# Mutating a nanobody against S-ribosylhomocysteine lyase

The starting design was a nanobody modelled against S-ribosylhomocysteine lyase from Borreliella afzelii, on a patch of helices and neighbouring loops.

Target: MKKITSFTIDHTKLNPGIYVSRKDTFENVIFTTIDIRIKAPNIEPIIENAAIHTIEHIGATLLRNNEVWAEKIVYFGPMGCRTGFYLIIFGNYESKDLIDLISWLFSEIVNFSEPIPGASHKECGNYKEHNLDMAKYESSKYLQILNNIKEENLKYP

Starting nanobody: ELQLVESGGGLVQAGGSLTVSCAASGFILDLFSSGWSRQAPGKERELVAYISSSGTTAYEDTVKGRFTISRDNAKNTLYLQMNSLKPEDTAMYYCARVYNPYGNYAYWGQGTQVTVSG

The two are predicted to dock like this:
């Protein structure tokens, strides 16, 4: 089997940050897939399931209600390795173009004080697995990295 | 630690000009969107000038053509050149890191007072 693009990246050298994972073109529509890398892979503890699930619910809700970006959001969801999230957006973007959106997103999660969106047993496939406090904790740590972001946090090694 | 420190405010006569500046420390200014907001007594804070990380600018309608936002990336400093000042421009002016041009603020400084007389 051929290696997919994400398996060609040296995860032992990957810092938390914002990366363009890939760009796809289909029938003249360009999609940009953003790697929202919250944890240094294989170095830092992964995000616990309940926290990542809560970030997903709040994050997807916030992104699809953002005044600037809502119509461009295709997908927001966790990585299987639980070190980050993928964001797929319509358009041709670089990592730098997403710093404001992603900084806003995690700032909103840190300050979130409402019930977790879509967390009822009718709305959610695993409604008991949520943890807002840990979602805020992980978000606040990532936001500190975003506030000091450098080139090494924006381009794959 | 993240800081935004404004300077250059003062008293100026109507029709005059003034430049205010903002020294940023603890982050790289040109990786983020920035702006200048102002707040007059009894008024809500309003974003009057915006510059994106890519250099795209936007202005509130009442200051268009009179105010110019710019930055010096080597000095990590944001500027607002204010020309043709009016008494209505009297306000505390805040340098801000913003998420978008609609006044969604991440941080702002302590402000510098601009007073337009006459």
């Amino acid at each position: 089997m051929k290696k997919i693009t994400s398996f060609t990246i040296d995860h032992t050298k990957l810092n938390p940050g914002i990366y363009v994972s890939r760009k796809d073109t289909f029938e003249n529509v360009i999609f940009t897939t953003i790697d929202i890398r919250i944890k240094a892979p294989n170095i830092e503890p992964i995000i616990e399931n309940a926290a990542i699930h809560t970030i997903e619910h709040i994050g997807a809700t916030l992104l699809r209600n953002n005044e600037v970006w809502a119509e461009k959001i295709v997908y927001f969801g966790p990585m299987g390795c639980r070190t980050g999230f993928y964001l797929i957006i319509f358009g041709n973007y670089e990592s730098k173009d997403l710093i404001d959106l992603i900084s806003w997103l995690f700032s909103e999660i840190v300050n979130f004080s409402e019930p977790i969106p879509g967390a009822s047993h009718k709305e959610c496939g695993n409604y008991k697995e949520h943890n807002l406090d840990m979602a805020k904790y992980e978000s606040s740590k990532y936001l500190q990295i975003l506030n000091n972001i450098k080139e090494e946090n924006l381009k794959y090694p | 630690e993240l800081q935004l420190v404004e300077s250059g405010g003062g008293l100026v006569q109507a029709g005059g000009s003034l430049t205010v500046s903002c020294a940023a420390s603890g982050f790289i200014l040109d990786l983020f969107s920035s702006g200048w907001s102002r707040q007059a007594p009894g008024k809500e804070r309003e974003l009057v000038a915006y510059i994106s990380s890519s250099g795209t600018t936007a202005y509130e309608d009442t200051v268009k053509g009179r105010f110019t936002i710019s930055r010096d990336n080597a000095k990590n400093t944001l500027y607002l050149q204010m020309n043709s000042l009016k008494p209505e421009d009297t306000a505390m002016y805040y340098c801000a890191r913003v998420y978008n041009p609609y006044g969604n603020y991440a941080y702002w400084g302590q402000g510098t007072q601009v007073t337009v007389s006459g």

Residues are numbered sequentially along each chain, not by an antibody scheme. In the binder's CDR1, L31 and F32 lay against target I99, F32 also reached I149, and S33 hydrogen-bonded to target D100 through both backbone and side chain. In CDR3, R97 hydrogen-bonded to target S103 and N147, Y99 rested on S103 and W104, and Y102 met V68. Framework residue L2 leaned on target N147.

All structures and outcomes here are computed predictions, untested by experiment. Each round mutated the running best, at first the starting design, and only improvements were carried forward.

## Round 1: Y99K

Y99K, in CDR3, was predicted to be very harmful. The tyrosine had lain across target S103 and W104, and with lysine the nanobody could no longer be placed reliably. A flexible, charged chain was probably a poor substitute for a flat ring beside tryptophan.

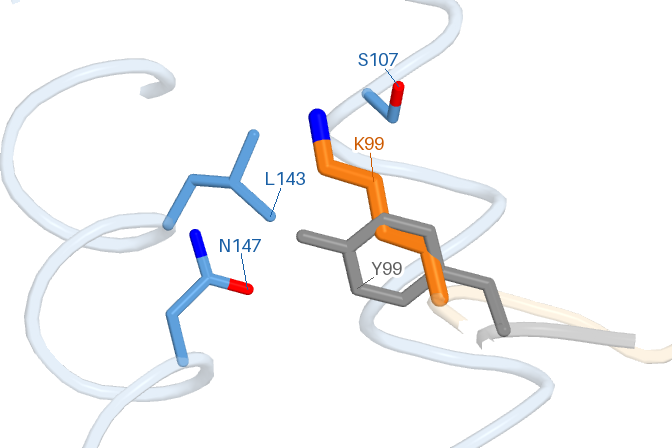
Y99K with the old binder laid onto the new pose, showing the old side chain in gray, the new in orange, and target S107, L143 and N147 in blue. Here and below, any dashes link polar atoms that lie close in one sampled model; some don't hold up in repeat predictions, and the text doesn't count them.

## Round 2: F32W

Enlarging a CDR1 ring with F32W was predicted to be harmless but no better. Tryptophan kept target I99 and I149 and added S103, L146 and N147. Binder E1 gained a hydrogen bond to target N148 and binder D30 a salt bridge with K96, while L2 and Y102 lost their contacts. The gains and losses may have cancelled.

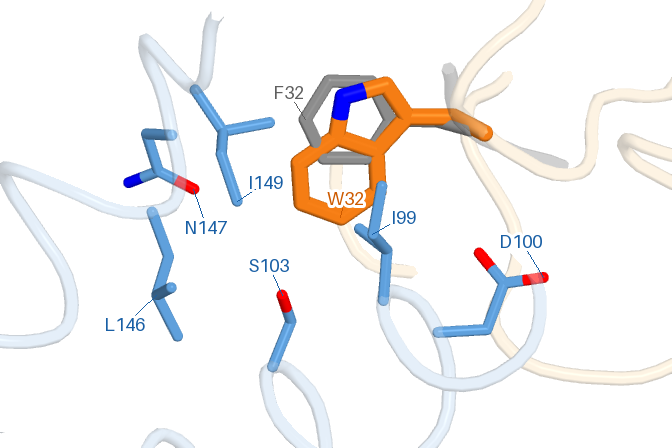
F32W with target I99, D100, S103, L146, N147 and I149.

## Round 3: Y99V

The prediction for Y99V was severely harmful. The ring's packing against target S103 and W104 gave way to an uncertain binding position. Valine is hydrophobic but short, which suggested that a greasy side chain alone was not enough.

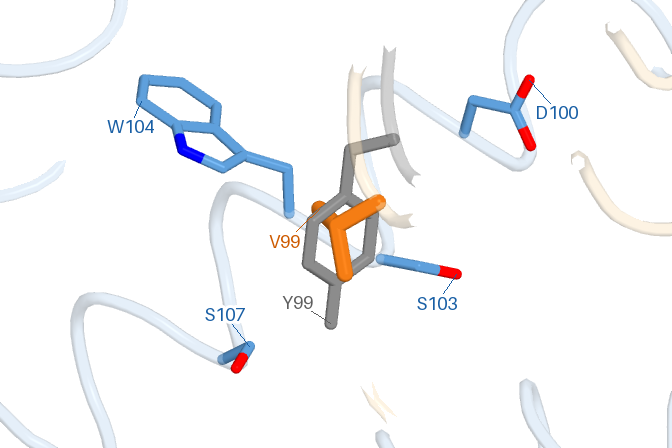
Y99V with target D100, S103, W104 and S107.

## Round 4: Y99F

Y99F removed only the hydroxyl and was predicted to be harmful. Phenylalanine still lay against target S103 and W104 and also reached S107, so the contacts did not explain the loss. The ring apparently preserved the pose, with the hydroxyl adding something further.

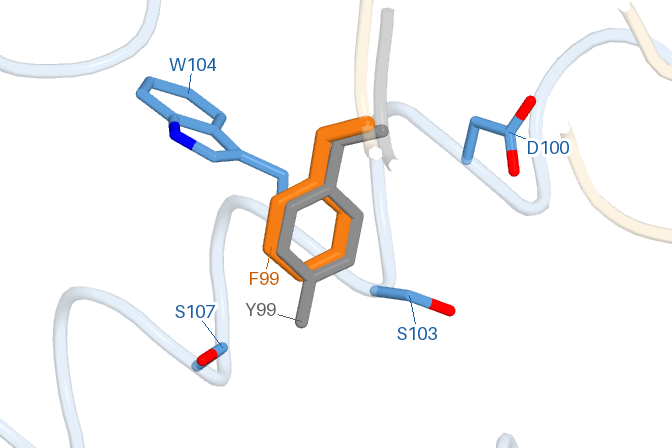
Y99F beside target D100, S103, W104 and S107.

## Round 5: L31K

In CDR1, L31K was predicted to be slightly harmful. Lysine kept target I99, reached I149 and formed a salt bridge with E151. Binder N100 settled against target V68, while L2 left N147. Exposed salt bridges often yield little, and this one may not have repaid the loss of leucine.

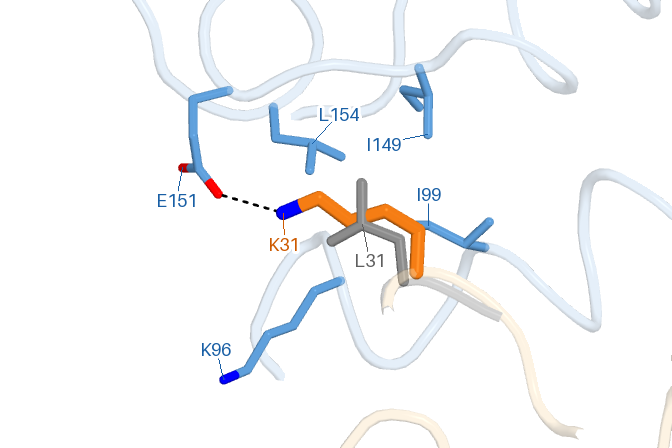
L31K with target K96, I99, I149, E151 and L154.

## Round 6: R97Q

The CDR3 mutation R97Q was computed to be very harmful. Arginine had linked target S103 and N147 through hydrogen bonds, and with glutamine no dependable pose emerged. The shorter, neutral side chain probably could not span them.

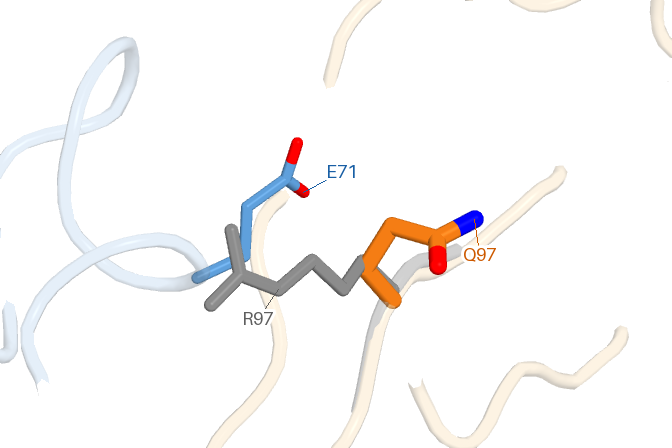
R97Q with target E71, the old binder laid onto the new pose.

## Round 7: G26T

G26T, in CDR1, made no appreciable difference to the prediction. Glycine had grazed target N148 and N147, whereas threonine held no lasting contact. Binder Y107 replaced L2 against target N147 and Y102 left V68, a rearrangement without net benefit.

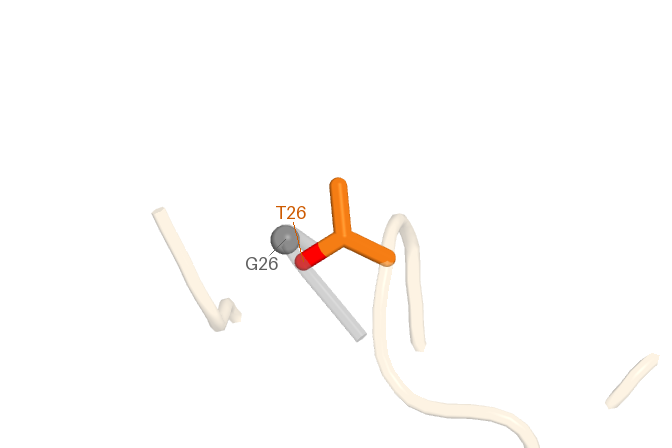
G26T, with no target residue close enough to draw.

## Round 8: N100V

Changing the binder's CDR3 with N100V was predicted to be strongly harmful. Asparagine had only brushed target V68, yet valine left the placement unresolved. So faint a contact did not explain this; the asparagine may instead have supported the loop's shape next to Y99.

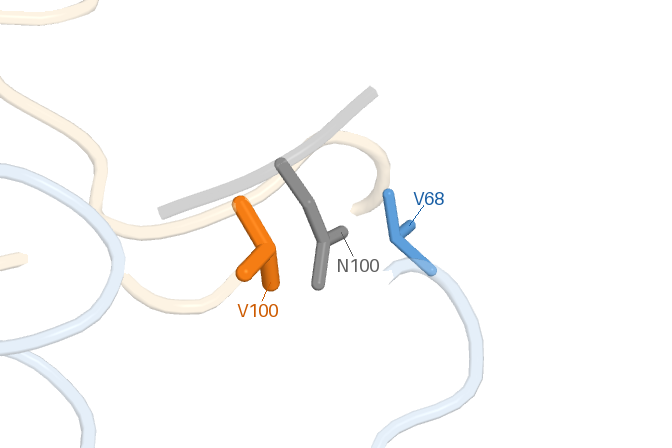
N100V with target V68.

## Round 9: S33R

S33R, in CDR1, was predicted to do great harm. Serine had held target D100 through its backbone and hydroxyl, and the mutant had no trustworthy pose. Arginine can pair with aspartate, but it was probably too bulky for this close approach.

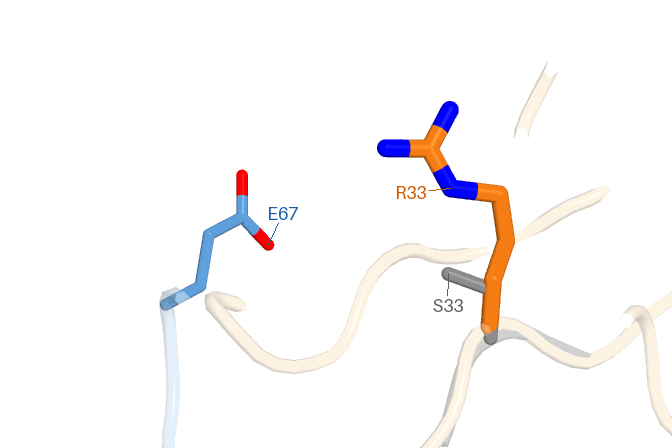
S33R with target E67, the old binder laid onto the new pose.

## Round 10: N104L

The predicted effect of N104L in CDR3 was harmful. Leucine turned a glancing contact with target W104 into packing, while binder I28 reached target K150 and binder S53 packed against and hydrogen-bonded to K96. These additions left the decline unexplained: more contact need not mean a better design.

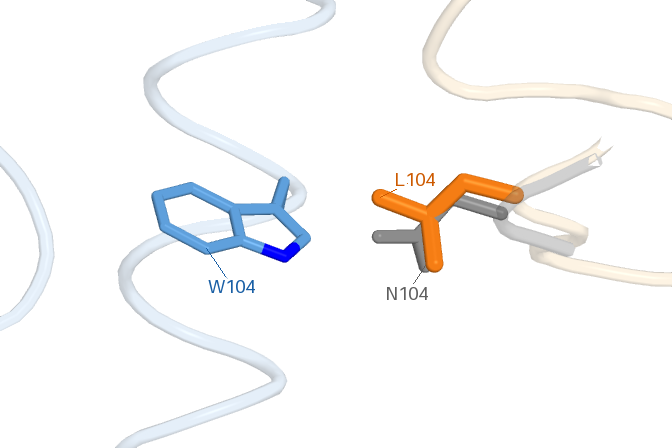
Binder N104L with target W104.

## Round 11: Y102R

Y102R, also in CDR3, was predicted to be harmless, without improving on the running best. Packing against target V68 was exchanged for a salt bridge with E67. This target loop seemed to accept either kind of partner.

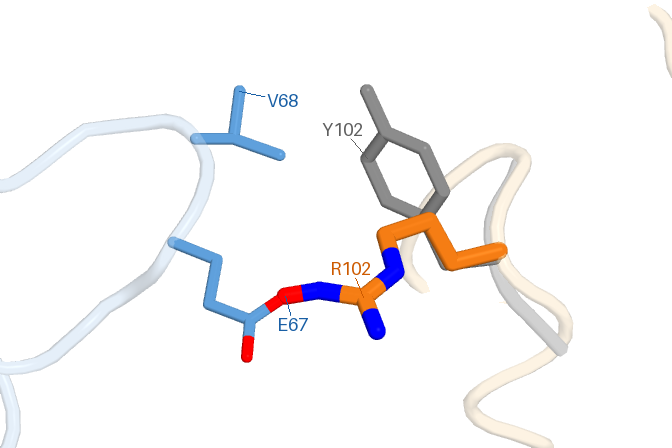
Y102R with target E67 and V68.

## Round 12: T56I

In CDR2, T56I came out neutral in the prediction. Neither threonine nor isoleucine engaged the target consistently, so the added hydrophobic surface presumably had nothing to act on.

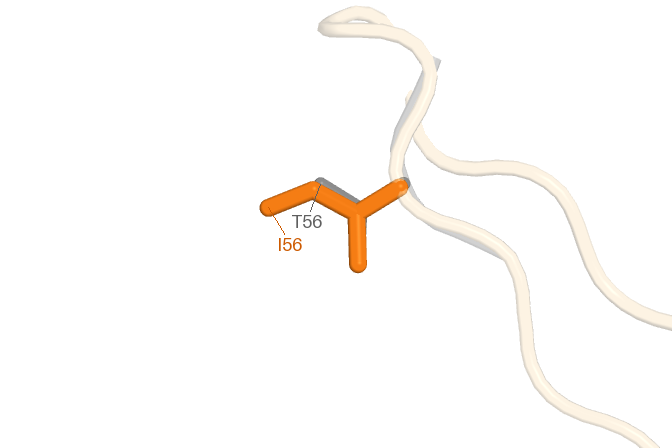
T56I, with no target residue near enough to show.

## Round 13: Y107S

Y107S, at the end of CDR3, was predicted to be helpful and became the running best. Neither residue kept a stable contact with the target, so the contacts offered no explanation. Removing the large ring may have helped neighbouring residues settle.

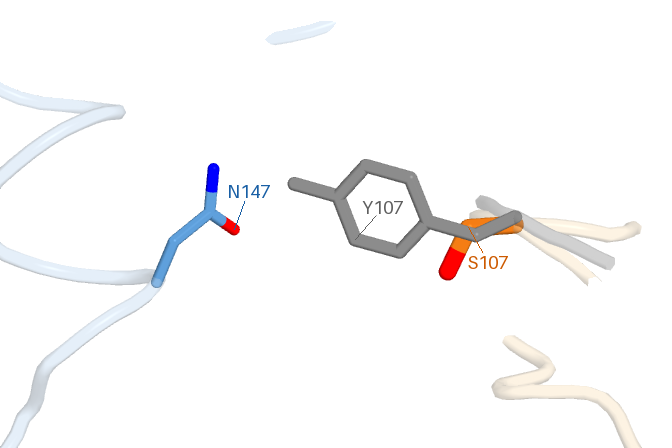
Y107S with target N147.

## Round 14: D30S

Added to Y107S, the CDR1 mutation D30S was predicted to be slightly helpful and was kept. In the preceding running best, D30 had made a backbone hydrogen bond to target K96. Serine made no persistent contact, and binder L31 also left K96. The reason for the gain was unclear, but contact with K96 appeared dispensable.

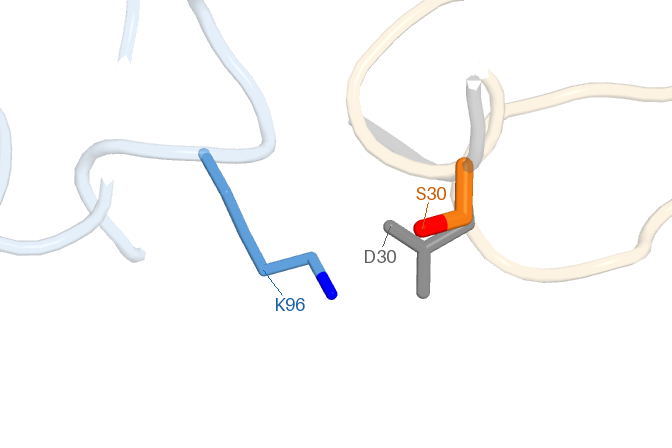
D30S with target K96.

## Round 15: Y99H

Y99H was predicted to be very harmful. Where tyrosine had covered target S103 and W104, histidine left the nanobody without a convincing position. Its ring is aromatic, but was perhaps too small and polar for this surface.

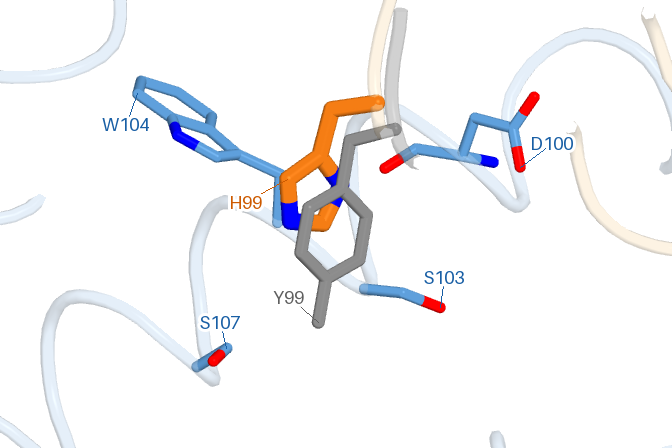
Y99H with target D100, S103, W104 and S107.

## Round 16: F32Y

Adding a hydroxyl with F32Y was predicted to be very helpful, and it joined Y107S and D30S in the running best. Phenylalanine had lain against target I99, N147 and I149. Tyrosine stayed against I99 and N147 and hydrogen-bonded to the backbone of L146, N147, N148 and I149. Binder G26 gained a backbone hydrogen bond to target N148, and R97 recovered its starting bond to S103.

Where a helix gives way to a loop, as the target's did here, backbone groups often lack partners. The hydroxyl probably supplied one, which phenylalanine could not do and tryptophan had not done.

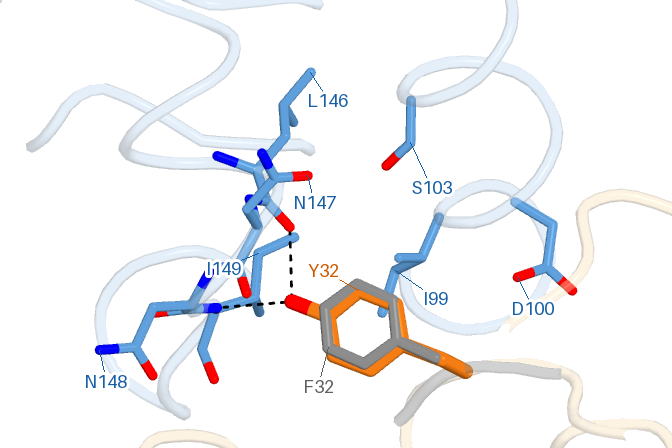
F32Y with target I99, D100, S103 and L146 through I149.

## Round 17: A58L

A58L, in CDR2, was predicted to be harmless but brought no gain. Neither side chain had a lasting hold on the target. Hydrogen bonds appeared elsewhere, from binder Y99 to target S107 and from binder N100 to target E67, without shifting the outcome.

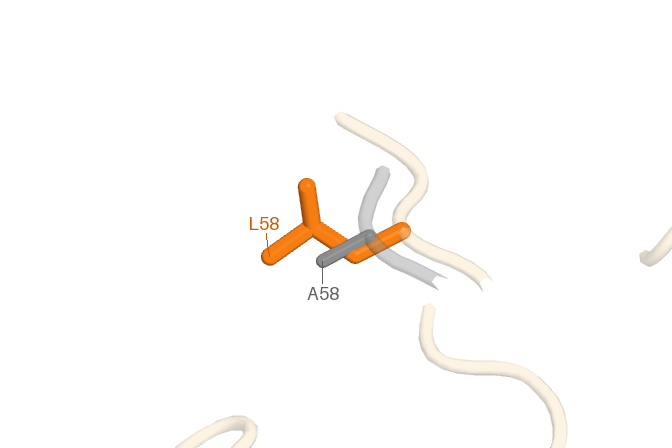
A58L, with no target residue within drawing range.

## Round 18: Y99N

For Y99N, the prediction was severely harmful. With the ring gone from target S103 and W104, the pose became unreliable. Asparagine can hydrogen-bond, but probably lacked the broad face needed here.

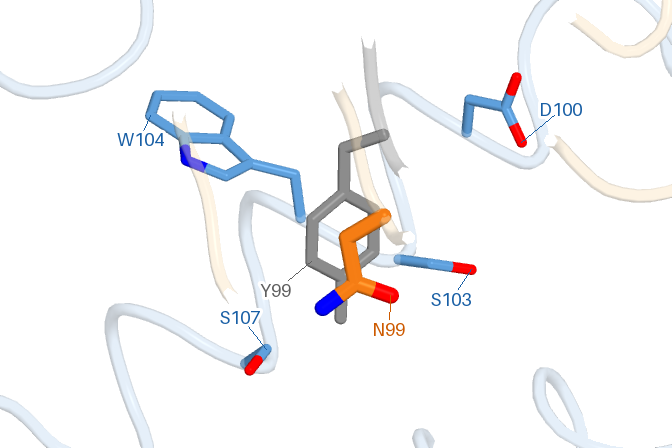
Y99N with target D100, S103, W104 and S107.

## Round 19: F27S

F27S, in CDR1, was predicted to be neutral and was not kept. Phenylalanine had rested on target N148, while serine merely skimmed N147 through I149. Binder L2 and Y32 lost their packing against N147 and G26 its bond to N148, but binder E1 met N147 and Y99 met target D100. This edge of the interface seemed adaptable.

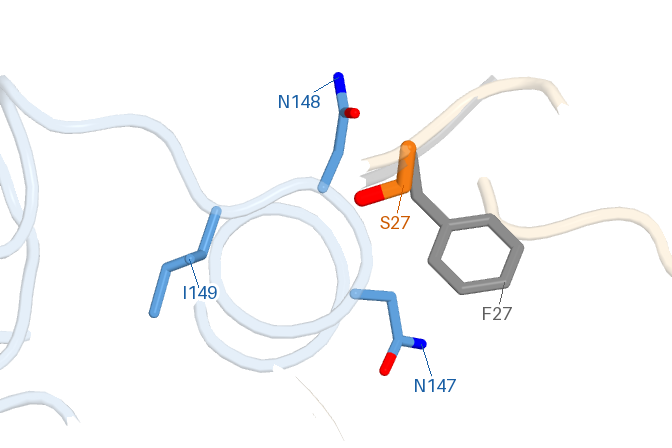
F27S with target N147, N148 and I149.

## The final design: D30S, F32Y and Y107S

The best design overall carried D30S, F32Y and Y107S. It was predicted to be far better than the start, with a confidently modelled interface, and F32Y had made the largest step.

Final nanobody: ELQLVESGGGLVQAGGSLTVSCAASGFILSLYSSGWSRQAPGKERELVAYISSSGTTAYEDTVKGRFTISRDNAKNTLYLQMNSLKPEDTAMYYCARVYNPYGNYASWGQGTQVTVSG

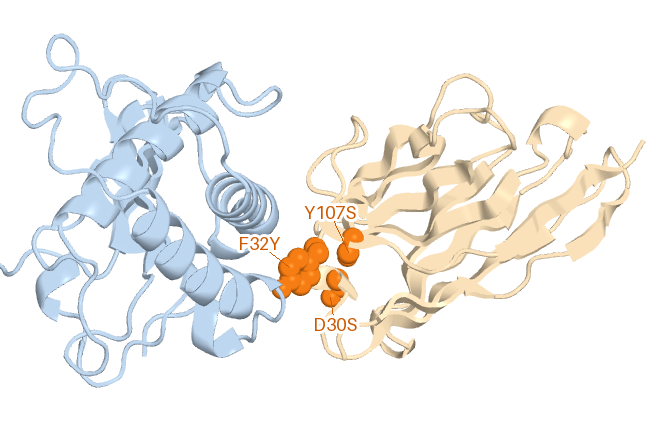
The whole final complex, with the target in pale blue, the binder in pale orange and the side chains of S30, Y32 and S107 as orange spheres.

## What this target wants from a binder

The predictions favored an interface carried by binder positions 32, 33, 97 and 99. At 32 they favored tyrosine, able both to pack against target I99 and to hydrogen-bond to the backbone from L146 to I149. At 33 they favored a small serine next to target D100, and at 97 a long arginine reaching S103 and N147, although each was compared with only one alternative. At 99 they favored tyrosine against target S103 and W104: phenylalanine kept the pose at a cost, while lysine, valine, histidine and asparagine all left it uncertain.

Around this core, the predictions favored serine at binder 107 and, slightly, at 30. They tolerated the mutations tried at 26, 27, 56, 58 and 102, and leaned against lysine at 31. They also argued against replacing the CDR3 asparagines N100 and N104 with hydrophobic residues, light as their contacts were. Extra packing or a new salt bridge was no guarantee of improvement; the clearest predicted gain came from keeping a ring that already fitted and giving it a polar group beside the target's backbone.